# Minibinder mutations against the ATP-dependent protease subunit HslV

## Sequences and site

Target, HslV: MTEMQQFHGTTILSVRRGEAVVMAGDGQVTFGNTVMKGNARKVRRLDPEVLVGFAGATADAFTLLERFESKLKAHPGQLAKAAVELAKEWRTDRVLRRLEAMLAVADRQQSLIITGQGDVLEPEWGIIAIGSGGPYAQAAARALLEHTDLPPRAIAERAMNIAGDICIYTNHHHLIEEL

Starting binder, 73 residues: NELEEFYLELKEKFLPDDDDDEEFTEKDYNEFRNIMRFFLRFQGDDDEETQQEAEEMLDRFRREVLDDDDDHQ

Modelled complex:
């Protein structure tokens, strides 16, 4: 199998305790073995009450986010319905179906992962972790969530730092949004 | 620069391969334009100069993909 040079990055982590939820992302964009950017912003607030994070190339992310915002406007207050509509379109639209990305979305009631295979997943434990450093961030966040009383922001900060120490595609320039 | 880098990256995603039987359409252009404008909004780059630069890029792109080919011979 020929391995093409491709963009690597990002770590996206969402942590939830009830209606308290945060979305965190690092700033690193890597192409092949070269860091291309250290301050990329891969976490956004789309609606005052919706946080999003993405793992993938910037053009892929903004294409998906623009479409997701349209679905949110069409389905006010219905995060899951907007996510399902995006996943359907993502799988069939000529431009979108070629995109290789994962989208994390959260409101005060639920958190979801959206994929290009048509999946809309609500992960257990109130934790979303995607991207190259995702497994490291998830393990740390789960341990902290289960064994401390730290609020979601503090958990995410610590878990992202651990992921940045381990994952060569994750840096320590983090952006955190919270509801 | 960040706008130009995004523009070039987005063009790569939208332009069909030469072997693709599908043509670039007005609908494709409208989608491209919407994404460019969305990018500017979320980057916080809505000052007049940046918006004008983006609109010039969009106008140029539109002519490249939708204009009569006879103009370029």
């Amino acid at each position: 199998m020929t391995e093409m040079q491709q963009f690597h990055g990002t770590t996206i982590l969402s942590v939830r305790r009830g209606e308290a939820v945060v979305m965190a992302g690092d700033g690193q964009v890597t192409f092949g073995n070269t860091v291309m950017k250290g301050n990329a912003r891969k976490v956004r607030r789309l609606d005052p009450e919706v946080l999003v994070g993405f793992a993938g190339a910037t053009a892929d992310a903004f294409t998906l986010l623009e479409r997701f915002e349209s679905k949110l406007k069409a389905h006010p207050g219905q995060l899951a319905k907007a996510a399902v509509e995006l996943a359907k379109e993502w799988r069939t639209d000529r431009v979108l179906r070629r995109l290789e990305a994962m989208l994390a979305v959260a409101d005060r009631q639920q958190s979801l992962i959206i994929t290009g295979q048509g999946d809309v997943l609500e992960p257990e434990w109130g934790i979303i972790a995607i991207g190259s450093g995702g497994p490291y961030a998830q393990a740390a966040a789960r341990a902290l969530l289960e064994h401390t009383d730290l609020p979601p922001r503090a958990i995410a900060e610590r878990a992202m730092n651990i992921a940045g120490d381990i994952c060569i595609y994750t840096n320590h320039h983090h952006l955190i949004e919270e509801l | 620069n960040e706008l130009e880098e995004f523009y070039l990256e987005l063009k790569e995603k939208f332009l069909p391969d030469d072997d693709d039987d599908e043509e670039f359409t007005e609908k494709d252009y409208n989608e491209f334009r919407n994404i460019m404008r969305f990018f500017l909004r979320f980057q916080g780059d809505d000052d007049e100069e940046t918006q004008q630069e983006a609109e010039e890029m969009l106008d140029r792109f539109r002519r490249e993909v939708l204009d009569d080919d006879d103009d370029h011979q």

The site centred on a helical stretch of HslV running from T58 to K73. On one side lay the strand residues R44 to L46, and on the other a segment from D93 to L99 that mixed arginines with nonpolar side chains. The binder faced this surface with two helices and their connecting loop.

All structures and binding outcomes here were computed, not measured. Each design was made from, and compared with, the best one so far, called the reference.

## The helical face around A59 and F62

The first design was F6W/Q43I. In binder helix 1, F6 had rested on the target's T58, A59 and F62, while Q43 in helix 2 had hydrogen-bonded to target R44. The pair seemed to hurt predicted binding badly. No reliable bound arrangement emerged, so there were no new contacts to inspect. A bulkier ring and a lost hydrogen bond were both possible causes.

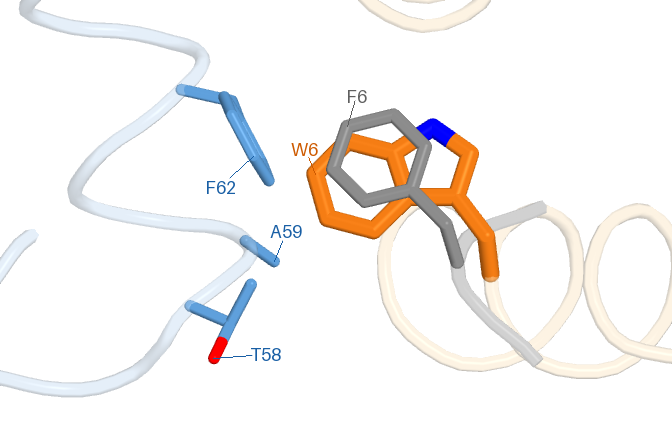
F6W beside target T58, A59 and F62, with the old side chain in gray, the new one in orange and target residues in blue. Here and below, any dashes link polar atoms that lie close in one sampled model; the text follows the consensus of the predictions, so the two can differ.

L10Q/E22D altered L10 in helix 1, which had touched target A59, and the loop residue E22, which had lain against target R94 in a salt bridge. The computed outcome was a loss. Q10 hydrogen-bonded to target T63, and D22 kept the salt bridge without the packing. Reduced nonpolar contact may have been the cost, though the two mutations could not be separated.

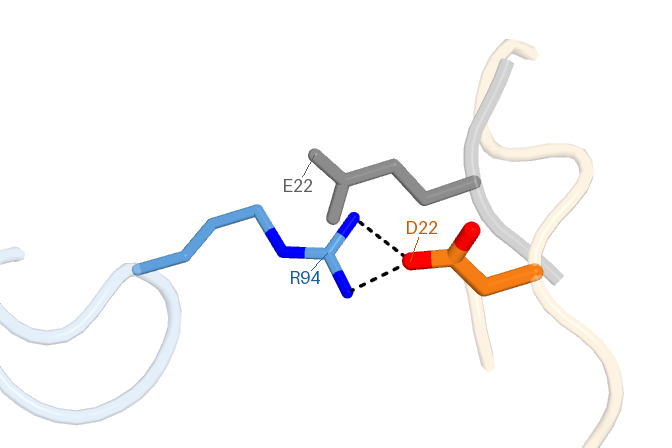
E22D beside target R94.

I35Y replaced a helix 2 isoleucine seated against the target's F62, T63 and E66. It sharply lowered predicted binding, and the binder could not be placed with confidence. A tyrosine ring probably needed more room than this spot offered.

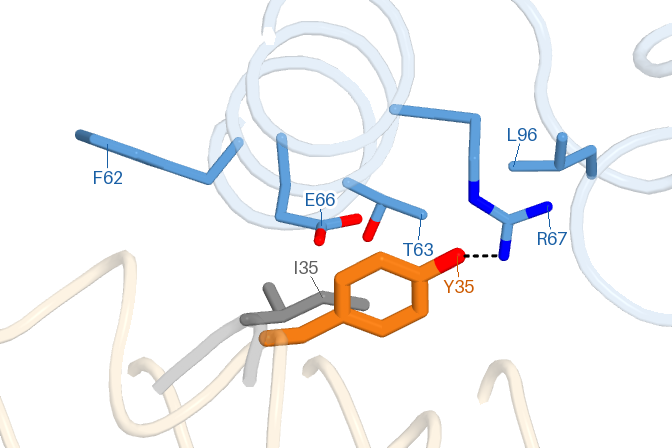
I35Y with target F62, T63, E66, R67 and L96.

K13L removed a helix 1 lysine that had formed a salt bridge with target D60. This variant was predicted to be the stronger binder, and it became the reference. L13 nestled against the target's T63, V95 and L99, and its backbone hydrogen-bonded to R98. Covering that largely nonpolar patch was apparently worth more than the ion pair.

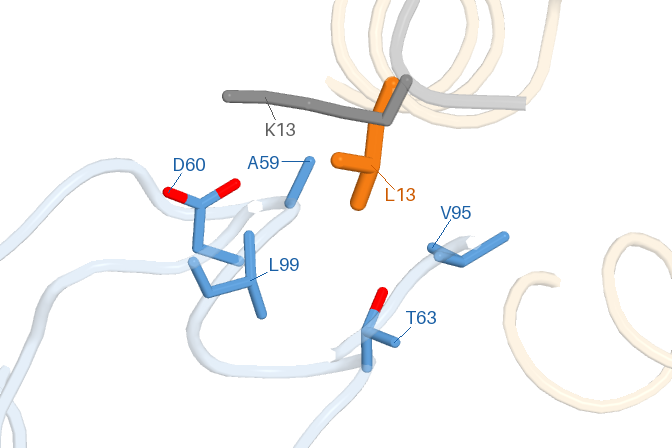
K13L among target A59, D60, T63, V95 and L99.

F38L shrank a helix 2 residue that had spanned the target's F62, L65, E66 and E69. It left the modelled hold on the target much looser. L38 no longer reached E69, although it kept its other partners, and binder L13 slipped from target T63 to A59. The broad, flat ring likely filled this surface in a way leucine could not.

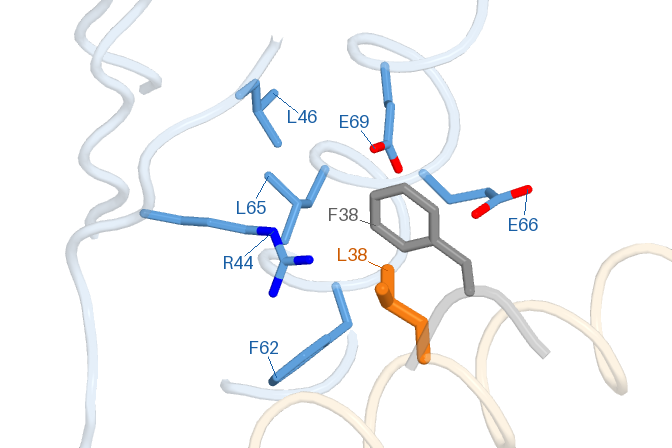
F38L with target R44, L46, F62, L65, E66 and E69.

E9Y changed a helix 1 glutamate that had hydrogen-bonded to the backbone of target A59. In the prediction, it seemed to do severe harm to binding, and no dependable complex was obtained. One possibility was that the ring crowded the start of the target helix, where a slim acidic side chain could approach the backbone closely.

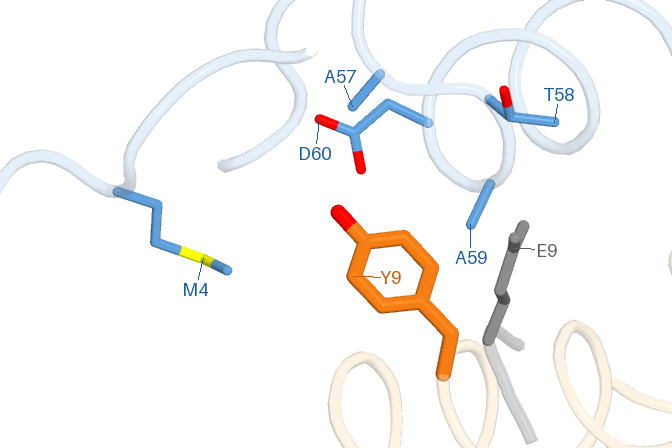
E9Y near target M4, A57, T58, A59 and D60.

L13K/D69Q put lysine back where leucine had covered the target's T63, V95 and L99, and changed binder D69, a tail residue with no lasting target contact. The predicted result was a loss. K13 regained its salt bridge with target D60, and Q69 stayed clear of the target. Given the earlier result for K13L alone, giving up the leucine was the likely cause.

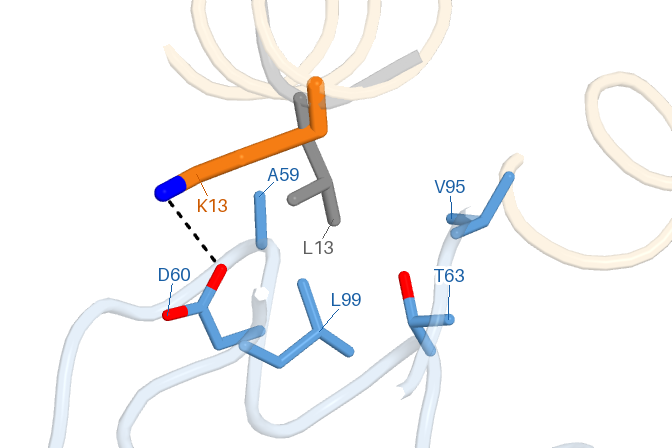
L13K among target A59, D60, T63, V95 and L99.

## The strand edge and the adjoining helix

F42K placed a charge in helix 2 where phenylalanine had leaned on the target's R44, L46 and F62. Computed binding held about steady, and the reference was unchanged. K42 still touched F62 and formed salt bridges with target D47 and E69. These probably made up for the lost packing, suggesting that the position did not need a ring.

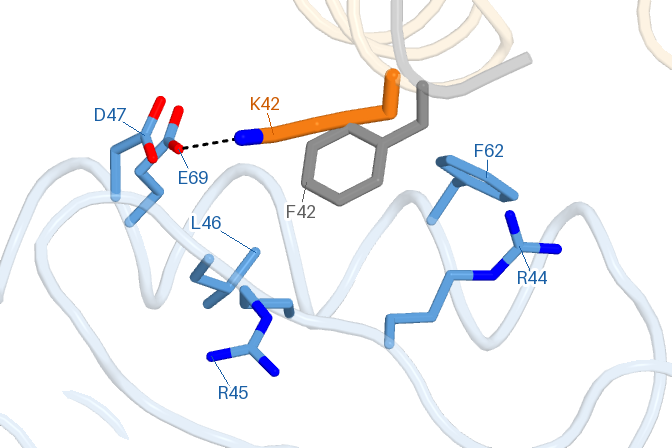
F42K with target R44, R45, L46, D47, F62 and E69.

I35T put a smaller, more polar residue in place of the isoleucine that met target F62, T63 and E66. The variant was predicted to be an about equally good binder and was not kept. T35 retained F62 and T63 but lost E66, while binder F14 gained contact with target T63. Unlike tyrosine, a compact branched side chain appeared to fit.

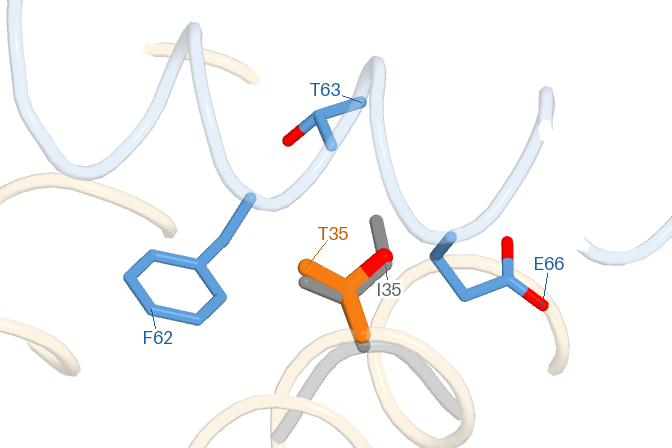
I35T against target F62, T63 and E66.

L10W enlarged the helix 1 leucine that sat on target A59. The predicted grip became far looser. W10 touched both A59 and T63, but binder L13 lost target T63 and V95, and binder F14 lost its backbone hydrogen bond to target R94. The large indole seemed to make its own contact at its neighbours' expense.

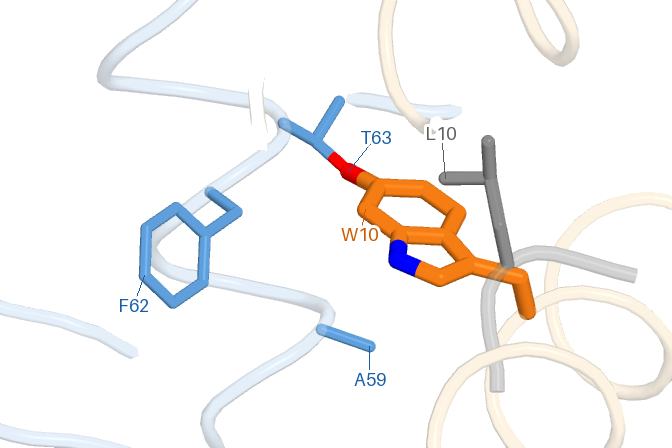
L10W beside target A59, F62 and T63.

I35V trimmed one carbon from the side chain lying on target F62, T63 and E66. It seemed to help binding in the model and joined K13L in the reference. V35 kept the same partners, and binder F14 reached target T63, although binder E9 lost its hydrogen bond to target A59. A smaller residue may have let the helices settle more snugly. Threonine had produced similar shifts without a gain, so valine's nonpolar surface and retained E66 contact probably mattered too.

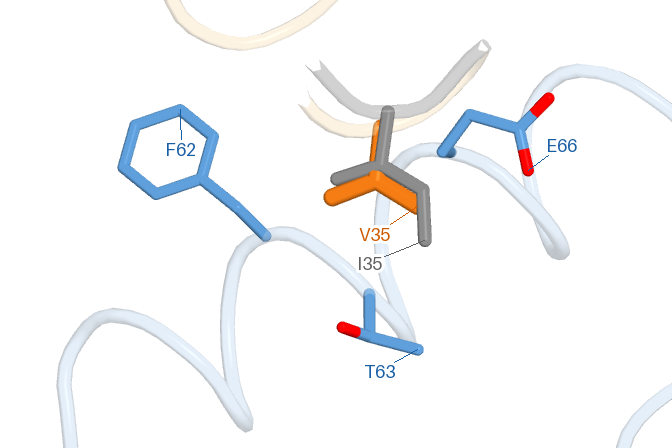
I35V against target F62, T63 and E66.

Q43E added a negative charge to helix 2 at a residue that, in this reference, only grazed target R44 and F62. The computed outcome was a wash, and glutamine stayed. E43 formed a salt bridge with R44 and packed against F62. The contacts did not explain the lack of gain, though ion pairs exposed to water often add little.

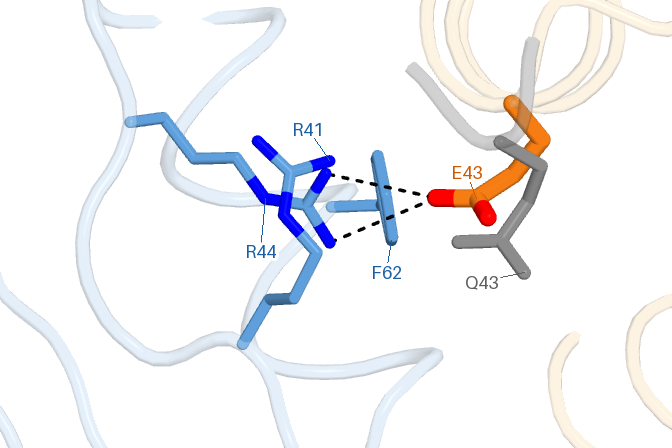
Q43E near target R41, R44 and F62.

## The V95 patch and the charged rim

F14S/D28Q changed F14 in helix 1, which had covered target T63 and V95 and made a backbone hydrogen bond to R94, along with D28 in helix 2, which had formed a salt bridge with that arginine. Together they greatly lowered predicted binding. Neither new residue kept a steady target contact, and binder L13 also came away from T63 and V95. Uncovering the patch was a plausible cause, but the lost salt bridge could have contributed.

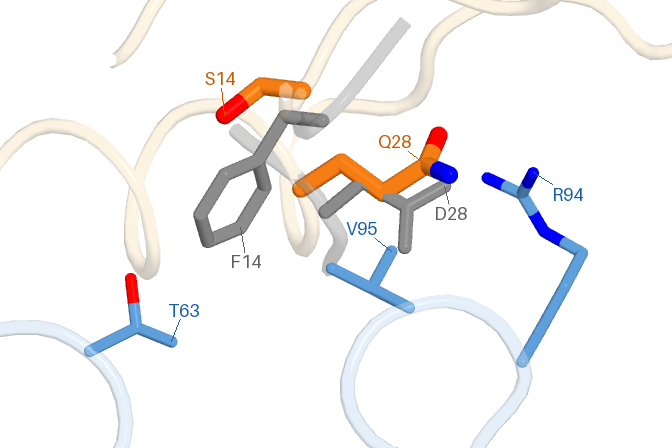
F14S/D28Q with target T63, R94 and V95.

R41L replaced the binder's helix 2 arginine, which had been paired with target E69. The variant was expected to be the weaker binder. L41 found no lasting partner on the target. This salt bridge apparently did useful work, and leucine offered no packing in return.

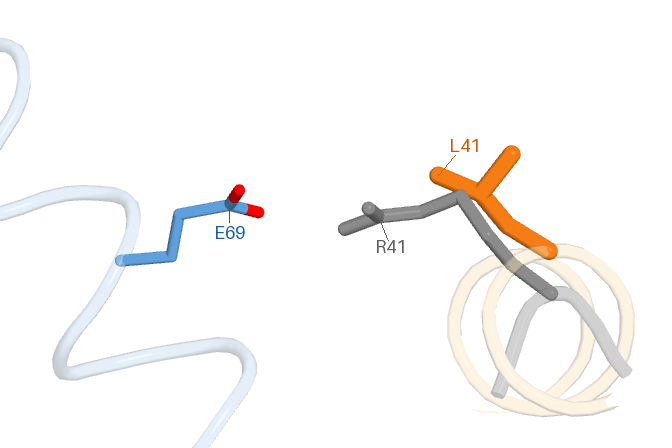
R41L opposite target E69.

L15N altered a binder loop residue whose only target contact had been a backbone hydrogen bond to R98. It left the modelled hold much as it was and was not adopted. N15 made no steady contact and binder D20 lost its salt bridge with R98, while binder P16 came to rest against that arginine. The loop seemed able to trade contacts at little cost.

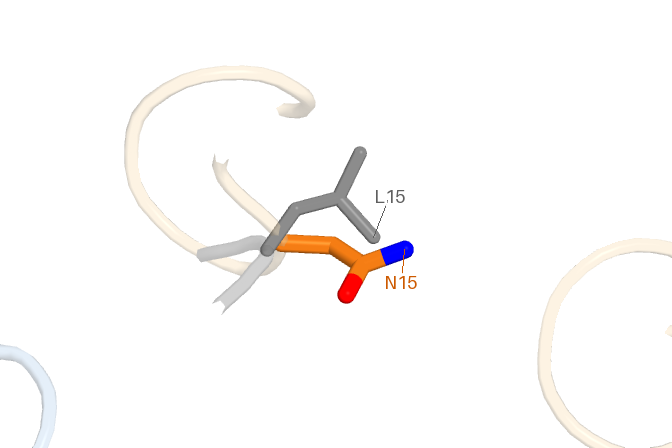
L15N, with no target residue close enough to be drawn.

L15V changed the same leucine, again starting from its backbone bond to target R98. It seemed not to matter for predicted binding, so leucine remained. V15 only brushed R98. With polar and nonpolar replacements both tolerated, this side chain probably contributed little to the interface.

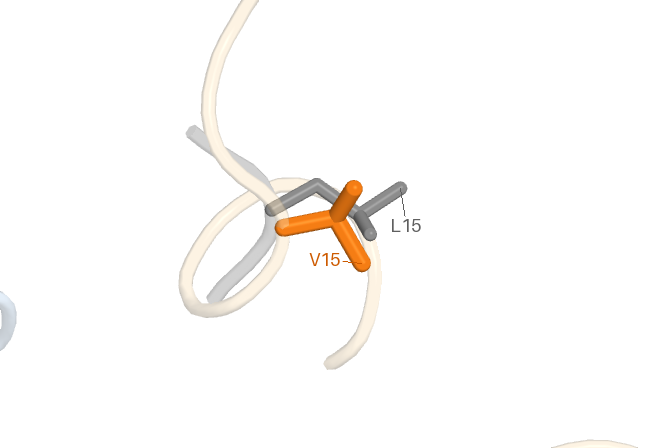
L15V, shown without target residues because none lay near enough.

## Along helix 2, from target R67 to R44

E31M/F42M introduced two methionines. Binder E31 had formed a salt bridge with target R67 but lay close to the like-charged D93, and F42 had packed against target R44, L46 and F62. The predicted outcome was a gain, and both mutations entered the reference. M31 lay against R67 and V95, while M42 kept the partners of the phenylalanine. Nearby, binder L13 shifted from target T63 to A59, and D17 replaced D20 as the binder's partner for R98. Extra cover for V95 and removal of the E31 repulsion may have helped, although binder D28 now sat near D93. Neither methionine was tried alone, so the credit stayed with the pair.

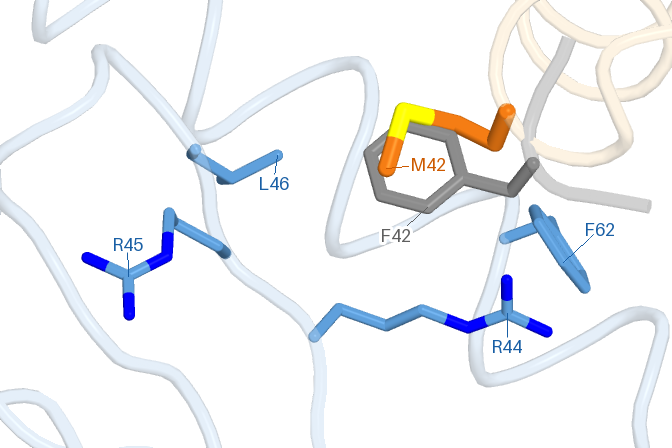
F42M with target R44, R45, L46 and F62.

N34R/Q43E added charges where binder N34 had touched target E66 and Q43 had hydrogen-bonded to target R44. Computed binding stayed about level, and the pair was not kept. R34 packed on E66 and formed a salt bridge with it, but also approached the positive target R67, which may have cancelled the benefit. E43 again paired with R44, as it had when tried alone without a gain.

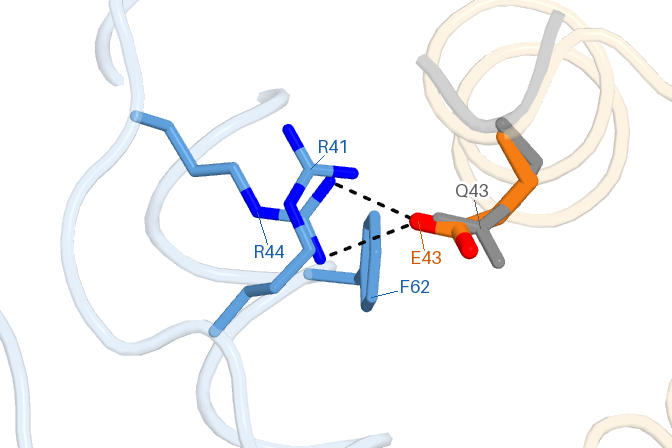
Q43E beside target R41, R44 and F62.

## The resulting complex

The best design overall was K13L/E31M/I35V/F42M. It was predicted to bind far better than the starting binder, with a confidently modelled interface.

Final sequence: NELEEFYLELKELFLPDDDDDEEFTEKDYNMFRNVMRFFLRMQGDDDEETQQEAEEMLDRFRREVLDDDDDHQ

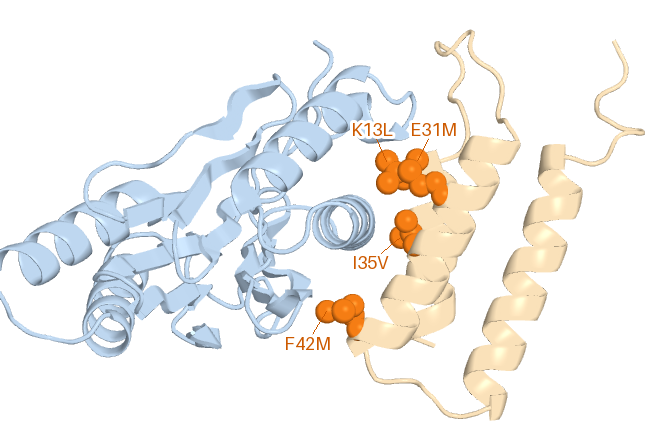
The whole final complex, with the target in pale blue, the binder in pale orange and side chains that differ from the start as orange spheres.

## What HslV wants from a binder

The predictions favored close nonpolar packing over the target's A59, F62 and T63, with side chains matched to the available room. Binder F6, L10, V35, F38 and F39 carried this core. Position 35 did best with a small, branched, nonpolar residue, and position 38 preferred phenylalanine to leucine. Tyrosine at 9 or 35 and tryptophan at 10 were strongly disfavored, as was tryptophan at 6 when combined with Q43I.

They also favored covering target V95 and L99. Leucine at binder position 13 outperformed lysine despite giving up a salt bridge. F14 and M31 extended the cover over V95, though the evidence for each came from paired mutations. Position 42, by the strand edge, accepted phenylalanine, methionine or lysine, and position 15 tolerated both replacements tried.

At the rim, the predictions favored keeping binder R41 opposite target E69, and the best design set acidic residues against target R94, R97 and R98. New salt bridges from positions 34, 42 and 43 brought no net predicted gain. The changes to avoid were those that crowded the core, stripped away its nonpolar cover or removed the pairing with E69.